Nanobody variants against GroES

The target is the bacterial co-chaperonin GroES.

Target sequence: MKLRPIEDNVVVKIAAAAEEKTIGGIIIPDTAKEKPQIAEVIAVGTDEDLQAVVKVGDNVLYGKYSGTEVELDGEKYLILSKSDILAIVEE

Starting nanobody, numbered sequentially rather than by an antibody scheme: QLQLVESGGGLVQAGGSMRLSCAASGFSDHSILGWHRQAPGKQRELVAKILRGRTRYDDSVKGRFTISRDNTKNTVYLQMNSLKVEDTAVYYCAAVTHSPDAVESYWGQGTQVTVSS

Predicted starting complex, target first:
């Protein structure tokens, strides 16, 4: 199976490191086992404006409840549009 | 051309050991490589996967199976020790590739492993 994003879509991967965000003894509430709103860009769609601002390997901050989840052979991905992306996370 | 070709399967007695090999021609070291298995009457399940030295195992095989990769030979191995009859299955080599424009999955044809008591 091949997943090729088109137009202003990107394929991102939500890091399993969401569990690592419980640092310093801060307990995530039981009612909010939220996935992190940060993901790594794996593939970039064909839109020229998107390609100018989003690169493979970027970490992006995205809107809560945005995107479409896709599973490919046990690996979970999320498809976001450019408008779902709020920021590039730089460290 | 990207290809996955399994070898090394066969008949083995319970408690024995076997090593499966997967020739992973054309796959970079950024590809997620792994082994899945399908026992008679069951769904295909993940056994182990490896990405750049990081490994993950199904709980049923932890401590008995070891996945490794030789990048110079483009080959992924599954060392299976302390084999049980329950390990009898067709074992498939699998890969997930990331390229700038796509995510793609690949499967080998499988190799039979039969563990006799």
């Amino acid at each position: 199976m091949k997943l090729r994003p088109i137009e202003d879509n990107v394929v991102v991967k939500i890091a399993a490191a969401a569990e690592e965000k419980t640092i310093g003894g801060i307990i995530i509430p039981d009612t909010a086992k939220e996935k992190p709103q940060i993901a790594e860009v794996i593939a970039v769609g064909t839109d020229e404006d998107l390609q100018a601002v989003v690169k493979v390997g970027d970490n992006v901050l995205y809107g809560k409840y945005s995107g479409t989840e896709v599973e490919l052979d046990g690996e979970k991905y999320l498809i976001l549009s450019k408008s779902d992306i709020l920021a590039i996370v730089e460290e | 051309q990207l290809q996955l070709v399994e070898s090394g399967g066969g008949l083995v007695q319970a408690g024995g050991s076997m090593r499966l090999s997967c020739a992973a021609s054309g796959f970079s070291d950024h590809s997620i490589l792994g082994w899945h298995r399908q026992a008679p009457g069951k769904q295909r399940e993940l056994v182990a996967k490896i990405l750049r030295g990081r490994t993950r195992y199904d709980d049923s095989v932890k401590g008995r199976f070891t996945i490794s990769r030789d990048n110079t030979k483009n080959t992924v191995y599954l060392q299976m020790n302390s084999l049980k009859v329950e390990d009898t299955a067709v074992y498939y080599c699998a890969a997930v590739t990331h390229s700038p424009d796509a995510v793609e999955s690949y499967w080998g044809q499988g190799t039979q492993v039969t563990v006799s008591s």

All structures here are predicted, and every binding outcome is computed from them rather than measured.

Variant 1 is E104S/S105P, in CDR3. Binder E104 rests against target K2, while S105 pairs with the backbone of target M1, touches L72 and hydrogen-bonds to D73. With both changes in place, predicted binding falls sharply, and no reliable complex emerges. Proline lacks an amide hydrogen and may break the backbone pairing, though neither change is tested alone. The starting design remains the baseline.

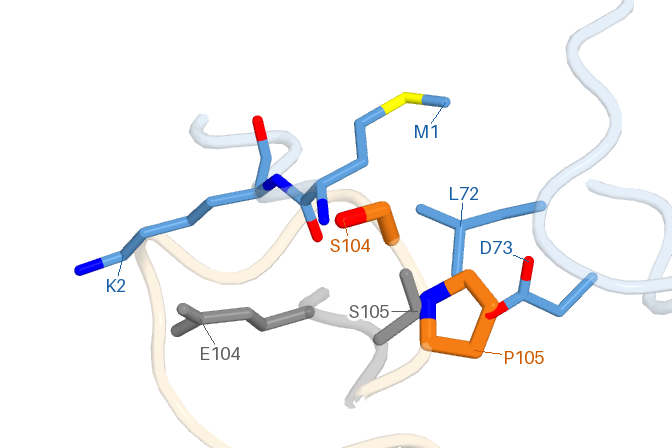
E104S/S105P laid onto the starting pose, with old side chains gray, new ones orange and target M1, K2, L72 and D73 blue. Throughout, dashed lines are the polar contacts of just the one model drawn; only those that persist from model to model count as bonds in the text.

Variant 2 is V103I/Y106R, also in CDR3. Binder V103 pairs with the backbone of target L3 and sits against V11, I42 and Y77; binder Y106 has no lasting contact. In silico, the pair should raise affinity, and it becomes the baseline. I103 keeps the pairing and trades target I42 for side-chain contact with L3 and L72, while binder V96 eases off L72. R106 finds no partner, so fuller filling of this hydrophobic patch is the likelier explanation.

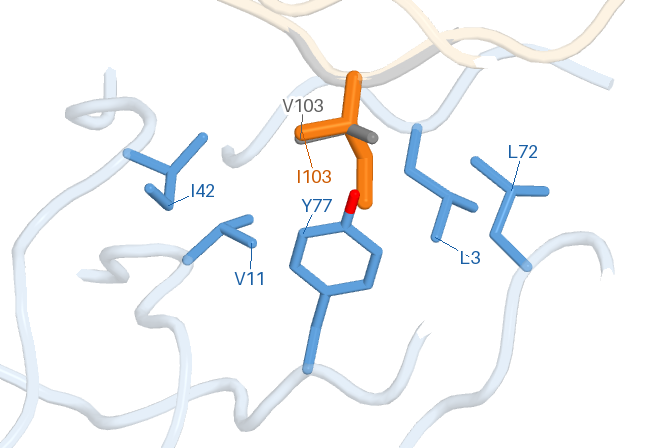
V103I among target L3, V11, I42, L72 and Y77.

Variant 3 is H30R/V96I. H30 in CDR1 has no stable partner, and V96 in CDR3 only grazes target L72, D73, E75 and Y77. Owing to these changes, the modelled complex strengthens, and both are carried forward. R30 hydrogen-bonds to the backbone of target I42, I96 settles against target L72, D73 and E75, and binder K49 now leans on E75. Either arginine's reach or isoleucine's extra carbon could account for the gain.

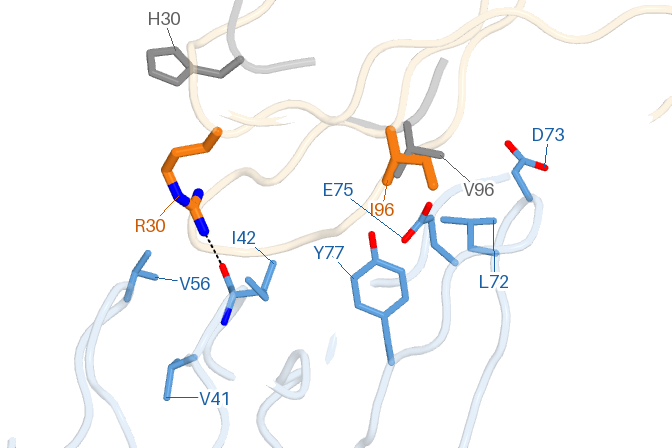
H30R/V96I with target I42, L72, D73, E75 and Y77.

Variant 4 is I32A, in CDR1, where isoleucine lies against target E75. With I32A in place, predicted binding falls. Alanine still touches E75, and new contacts appear elsewhere, including a salt bridge from binder R30 to target E40, but framework W107 loses its hydrogen bond to target D73. The smaller side chain probably covers this part of the target less well.

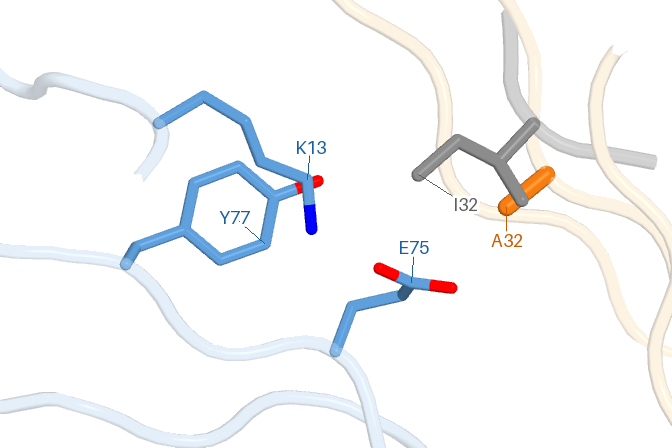
I32A near target K13, E75 and Y77.

Variant 5 is S105I. The baseline serine pairs with target M1, touches L72 and hydrogen-bonds to D73. In silico, S105I should lower affinity. Isoleucine keeps the backbone pairing and meets L72 and D73, but has no hydroxyl to offer. Binder H36 and K49 gain hydrogen bonds to D73 as binder W107 loses hold of it, suggesting that added bulk rearranges this corner.

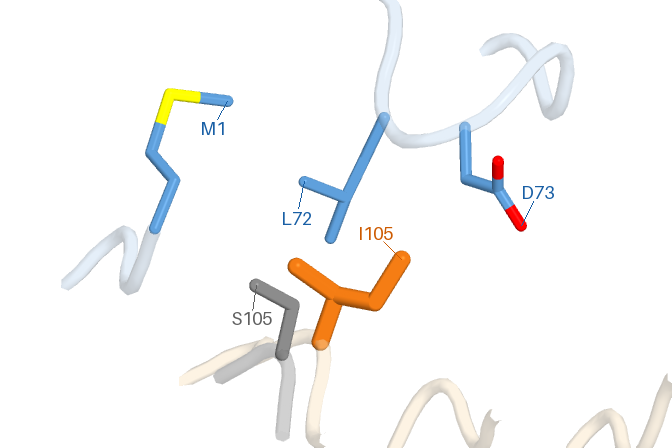
S105I beside target M1, L72 and D73.

Variant 6 is P100I/S105Y. P100 in CDR3 makes a main-chain hydrogen bond with target V44, and S105 holds target M1, L72 and D73. Owing to the pair, the predicted complex weakens. Both backbone bonds survive and I100 reaches target V56, but Y105 lies on target D73 without bonding to it, and binder I96 and W107 lose that aspartate. Crowding at 105 may outweigh anything I100 adds.

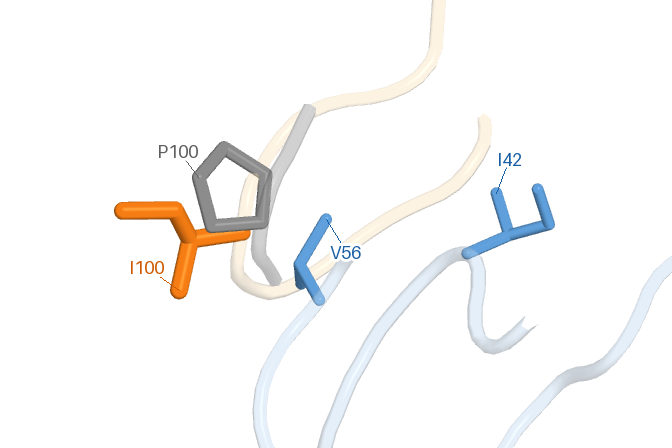
P100I with target I42 and V56.

Variant 7 is H98F/I103V. H98 in CDR3 rests on target I42 and Y77 and hydrogen-bonds to the latter; I103 sits among target L3, V11, L72 and Y77. With these changes in place, computed binding falls steeply, leaving no trustworthy pose. The starting design docks with valine at 103, so suspicion falls on phenylalanine, whose ring cannot make histidine's hydrogen bond.

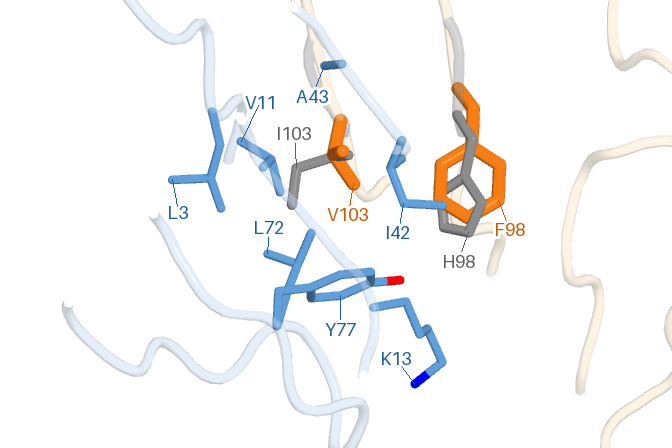
H98F/I103V with target L3, V11, I42, L72 and Y77.

Variant 8 is S99Y/S105V. S99 in CDR3 just brushes target I42 and A43, while S105 gives its hydroxyl to target D73. In silico, the combination should lower affinity. Y99 reaches target K2, but V105 loses target L72 and the D73 hydrogen bond. Binder I96 and I103 also lose their packing against target L72 and L3, respectively. A branched residue at 105 plausibly shifts the loop, although Y99 may share the blame.

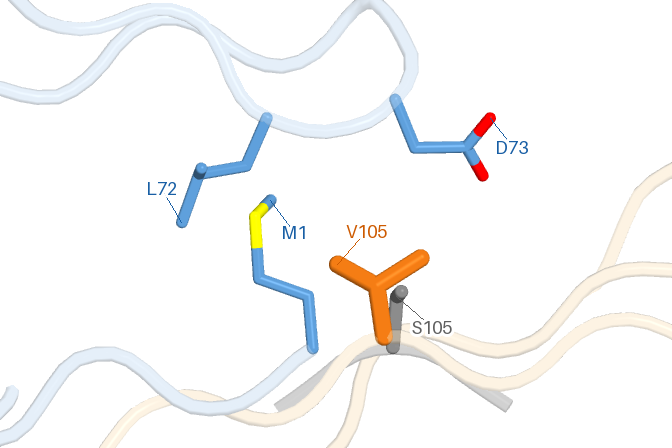
S105V beside target M1, L72 and D73.

Variant 9 is R52F, at a CDR2 position with no persistent target contact. With R52F in place, predicted binding stays about level, and the baseline is unchanged. Phenylalanine finds no partner either, which may be why losing the charge matters little.

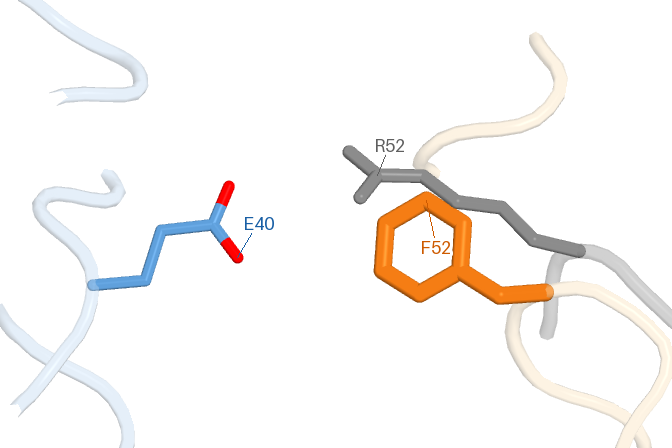
R52F near target E40.

Variant 10 is I32H, replacing the isoleucine that leans on target E75. Owing to I32H, the modelled complex weakens. Histidine touches E75 too, and nothing else changes, so the contacts do not explain the loss.

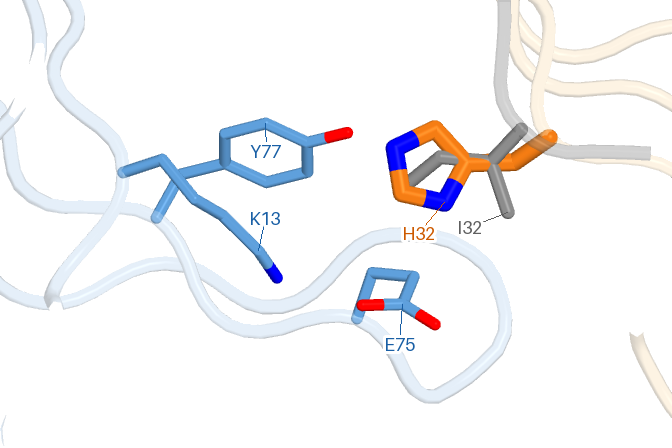
I32H near target K13, E75 and Y77.

Variant 11 is R52K, again at the unengaged CDR2 arginine. In silico, R52K should not appreciably alter affinity, and the baseline keeps arginine. Lysine also makes no lasting contact, consistent with a tolerant position at the edge of the site.

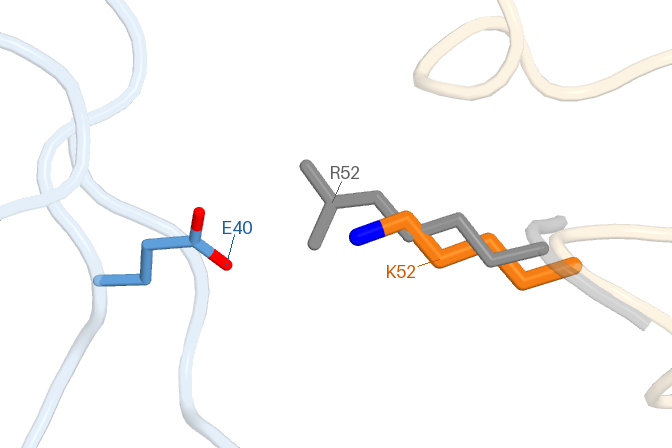
R52K near target E40.

Variant 12 is H98F/D101N. H98 engages target I42 and Y77, while D101 in CDR3 skims target L3, R4, P5, A43 and V44. With the pair in place, predicted binding drops far below the baseline, and the nanobody has no dependable placement. This happens with binder I103 intact, adding to the case against H98F, though D101N may contribute.

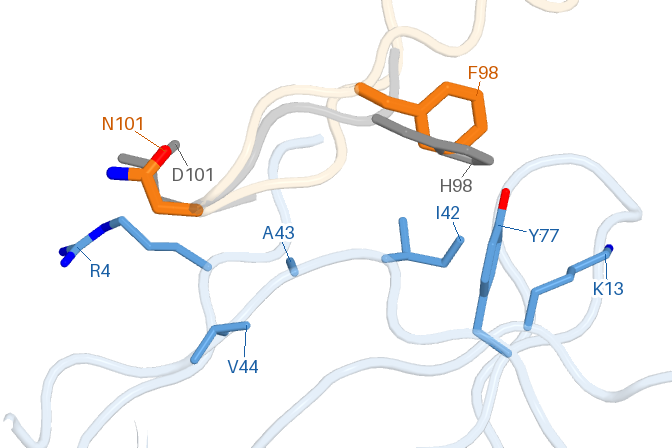
H98F/D101N with target R4, I42, A43, V44 and Y77.

Variant 13 is H98R/S105R, replacing the side chains that hydrogen-bond to target Y77 and D73. Owing to these changes, the computed complex weakens greatly, with no credible pose to inspect. Arginine might seem suited to an acidic target, but it is probably too long for one or both sites.

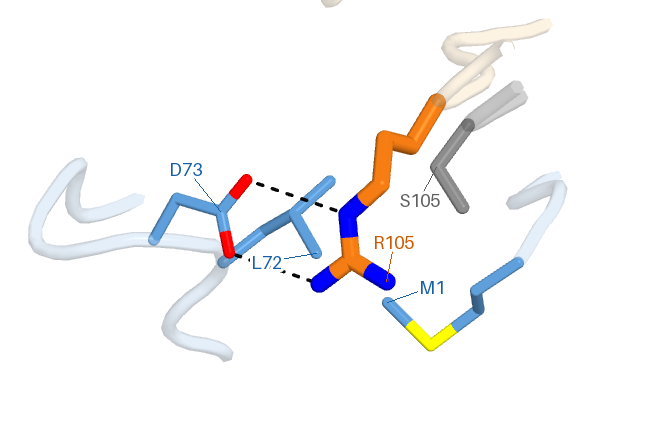
S105R beside target M1, L72 and D73.

Variant 14 is I32R/D101E. I32 contacts target E75, and D101 lies loosely by target R4, V44 and their neighbours. In silico, the pair should lower affinity. Yet R32 adds a salt bridge to E75 and a hydrogen bond to the backbone of target D73, while E101 remains peripheral. These contacts do not account for the decline; one possibility is that burying arginine costs more than its bonds repay.

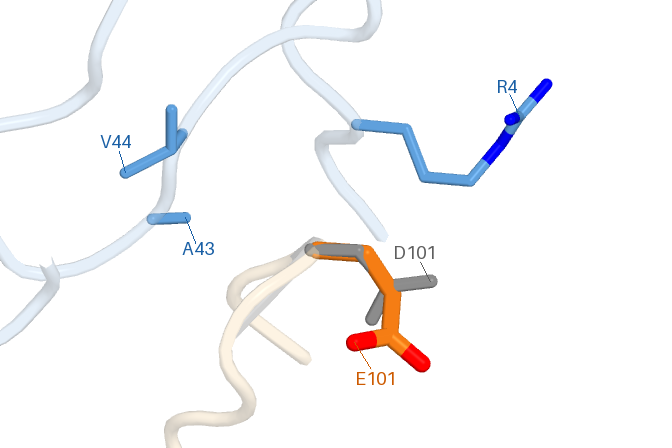
D101E near target R4, A43 and V44.

Variant 15 is S105T, at the serine that meets target M1, L72 and D73. With S105T in place, predicted binding falls. Threonine keeps the bonds to M1 and D73 but loses L72, and binder I96 and W107 each give up an interaction with D73. A hydroxyl is evidently not enough, and even one extra methyl group seems to fit poorly.

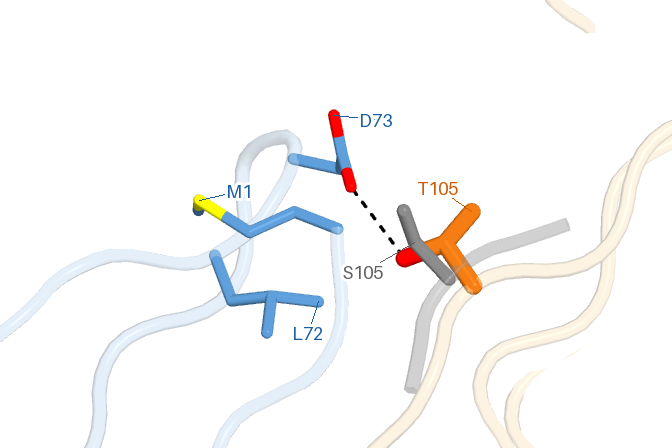
S105T beside target M1, L72 and D73.

Variant 16 is L51D, in CDR2, where leucine has no regular contact with the target. Owing to L51D, the predicted complex strengthens, giving a new baseline. Aspartate has no steady partner either, so the effect appears indirect. Binder K49 gains a hydrogen bond to the backbone of target D73, binder R56 forms a salt bridge with target E75, and binder I103 meets target I42. Aspartate may help orient the basic CDR2 side chains or complement nearby target K13. Binder W107 loses its hydrogen bond to D73 here too, so that bond seems dispensable.

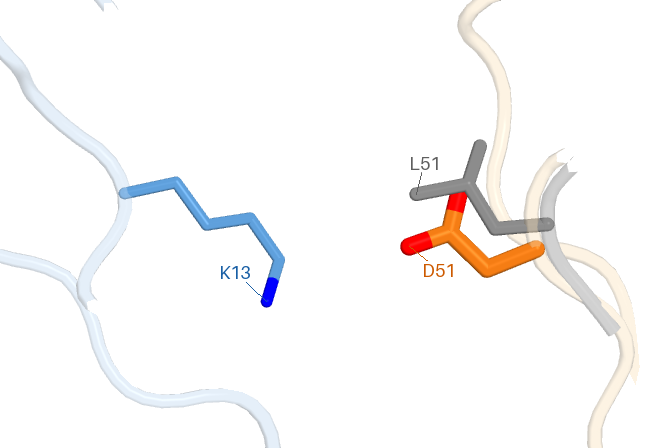
L51D near target K13.

Variant 17 is R106Y, restoring the starting residue where arginine makes no sustained contact. In silico, R106Y should raise affinity, and it is kept. Tyrosine also stays clear of the target, and binder I103 loses target I42, so the contacts offer no explanation. Tyrosine may support the shape of CDR3. The result also suggests that V103I supplies the gain in variant 2.

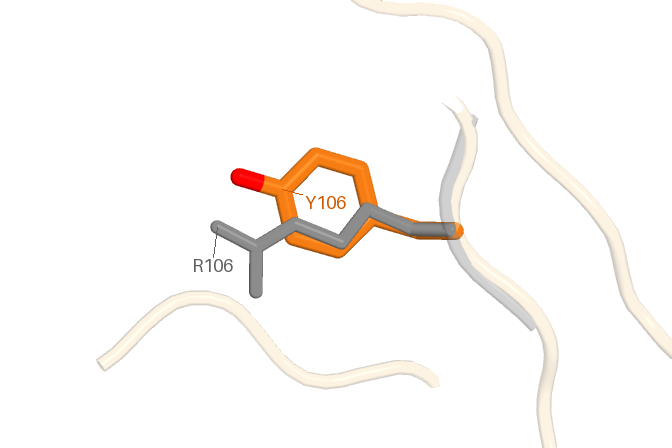
R106Y, with no target residue close enough to draw.

The best design is variant 17, which carries H30R/L51D/V96I/V103I and is predicted to bind far better than the start, with a confidently modelled interface.

Final sequence: QLQLVESGGGLVQAGGSMRLSCAASGFSDRSILGWHRQAPGKQRELVAKIDRGRTRYDDSVKGRFTISRDNTKNTVYLQMNSLKVEDTAVYYCAAITHSPDAIESYWGQGTQVTVSS

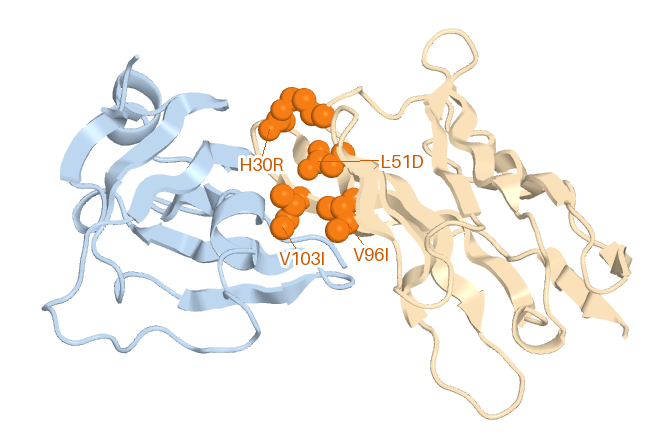
The final complex, with GroES pale blue, the nanobody pale orange and the H30R/L51D/V96I/V103I side chains as orange spheres.

The predictions favor a binder whose CDR3 carries the interface, with its backbone at 100, 103 and 105 bonded to target V44, L3 and M1. They favor isoleucine at binder 96 and 103, covering the hydrophobic surface formed by target L3, V11, L72 and Y77. Two polar side chains appear best left alone: binder H98, which bonds to target Y77, and binder S105, small enough to fit beside target D73.

Around this core, the predictions favor binder I32 against target E75, with binder K49 and R56 supplying salt bridges to it, and binder R30 reaching the backbone of target I42. Binder D51 and Y106 help without steady target contact. Binder 52 appears tolerant, although its arginine pairs with target E40 in the final model. The changes to avoid are proline or anything larger than serine at 105, alanine or histidine at 32, and, on the evidence of paired changes only, arginine at 32 and phenylalanine or arginine at 98.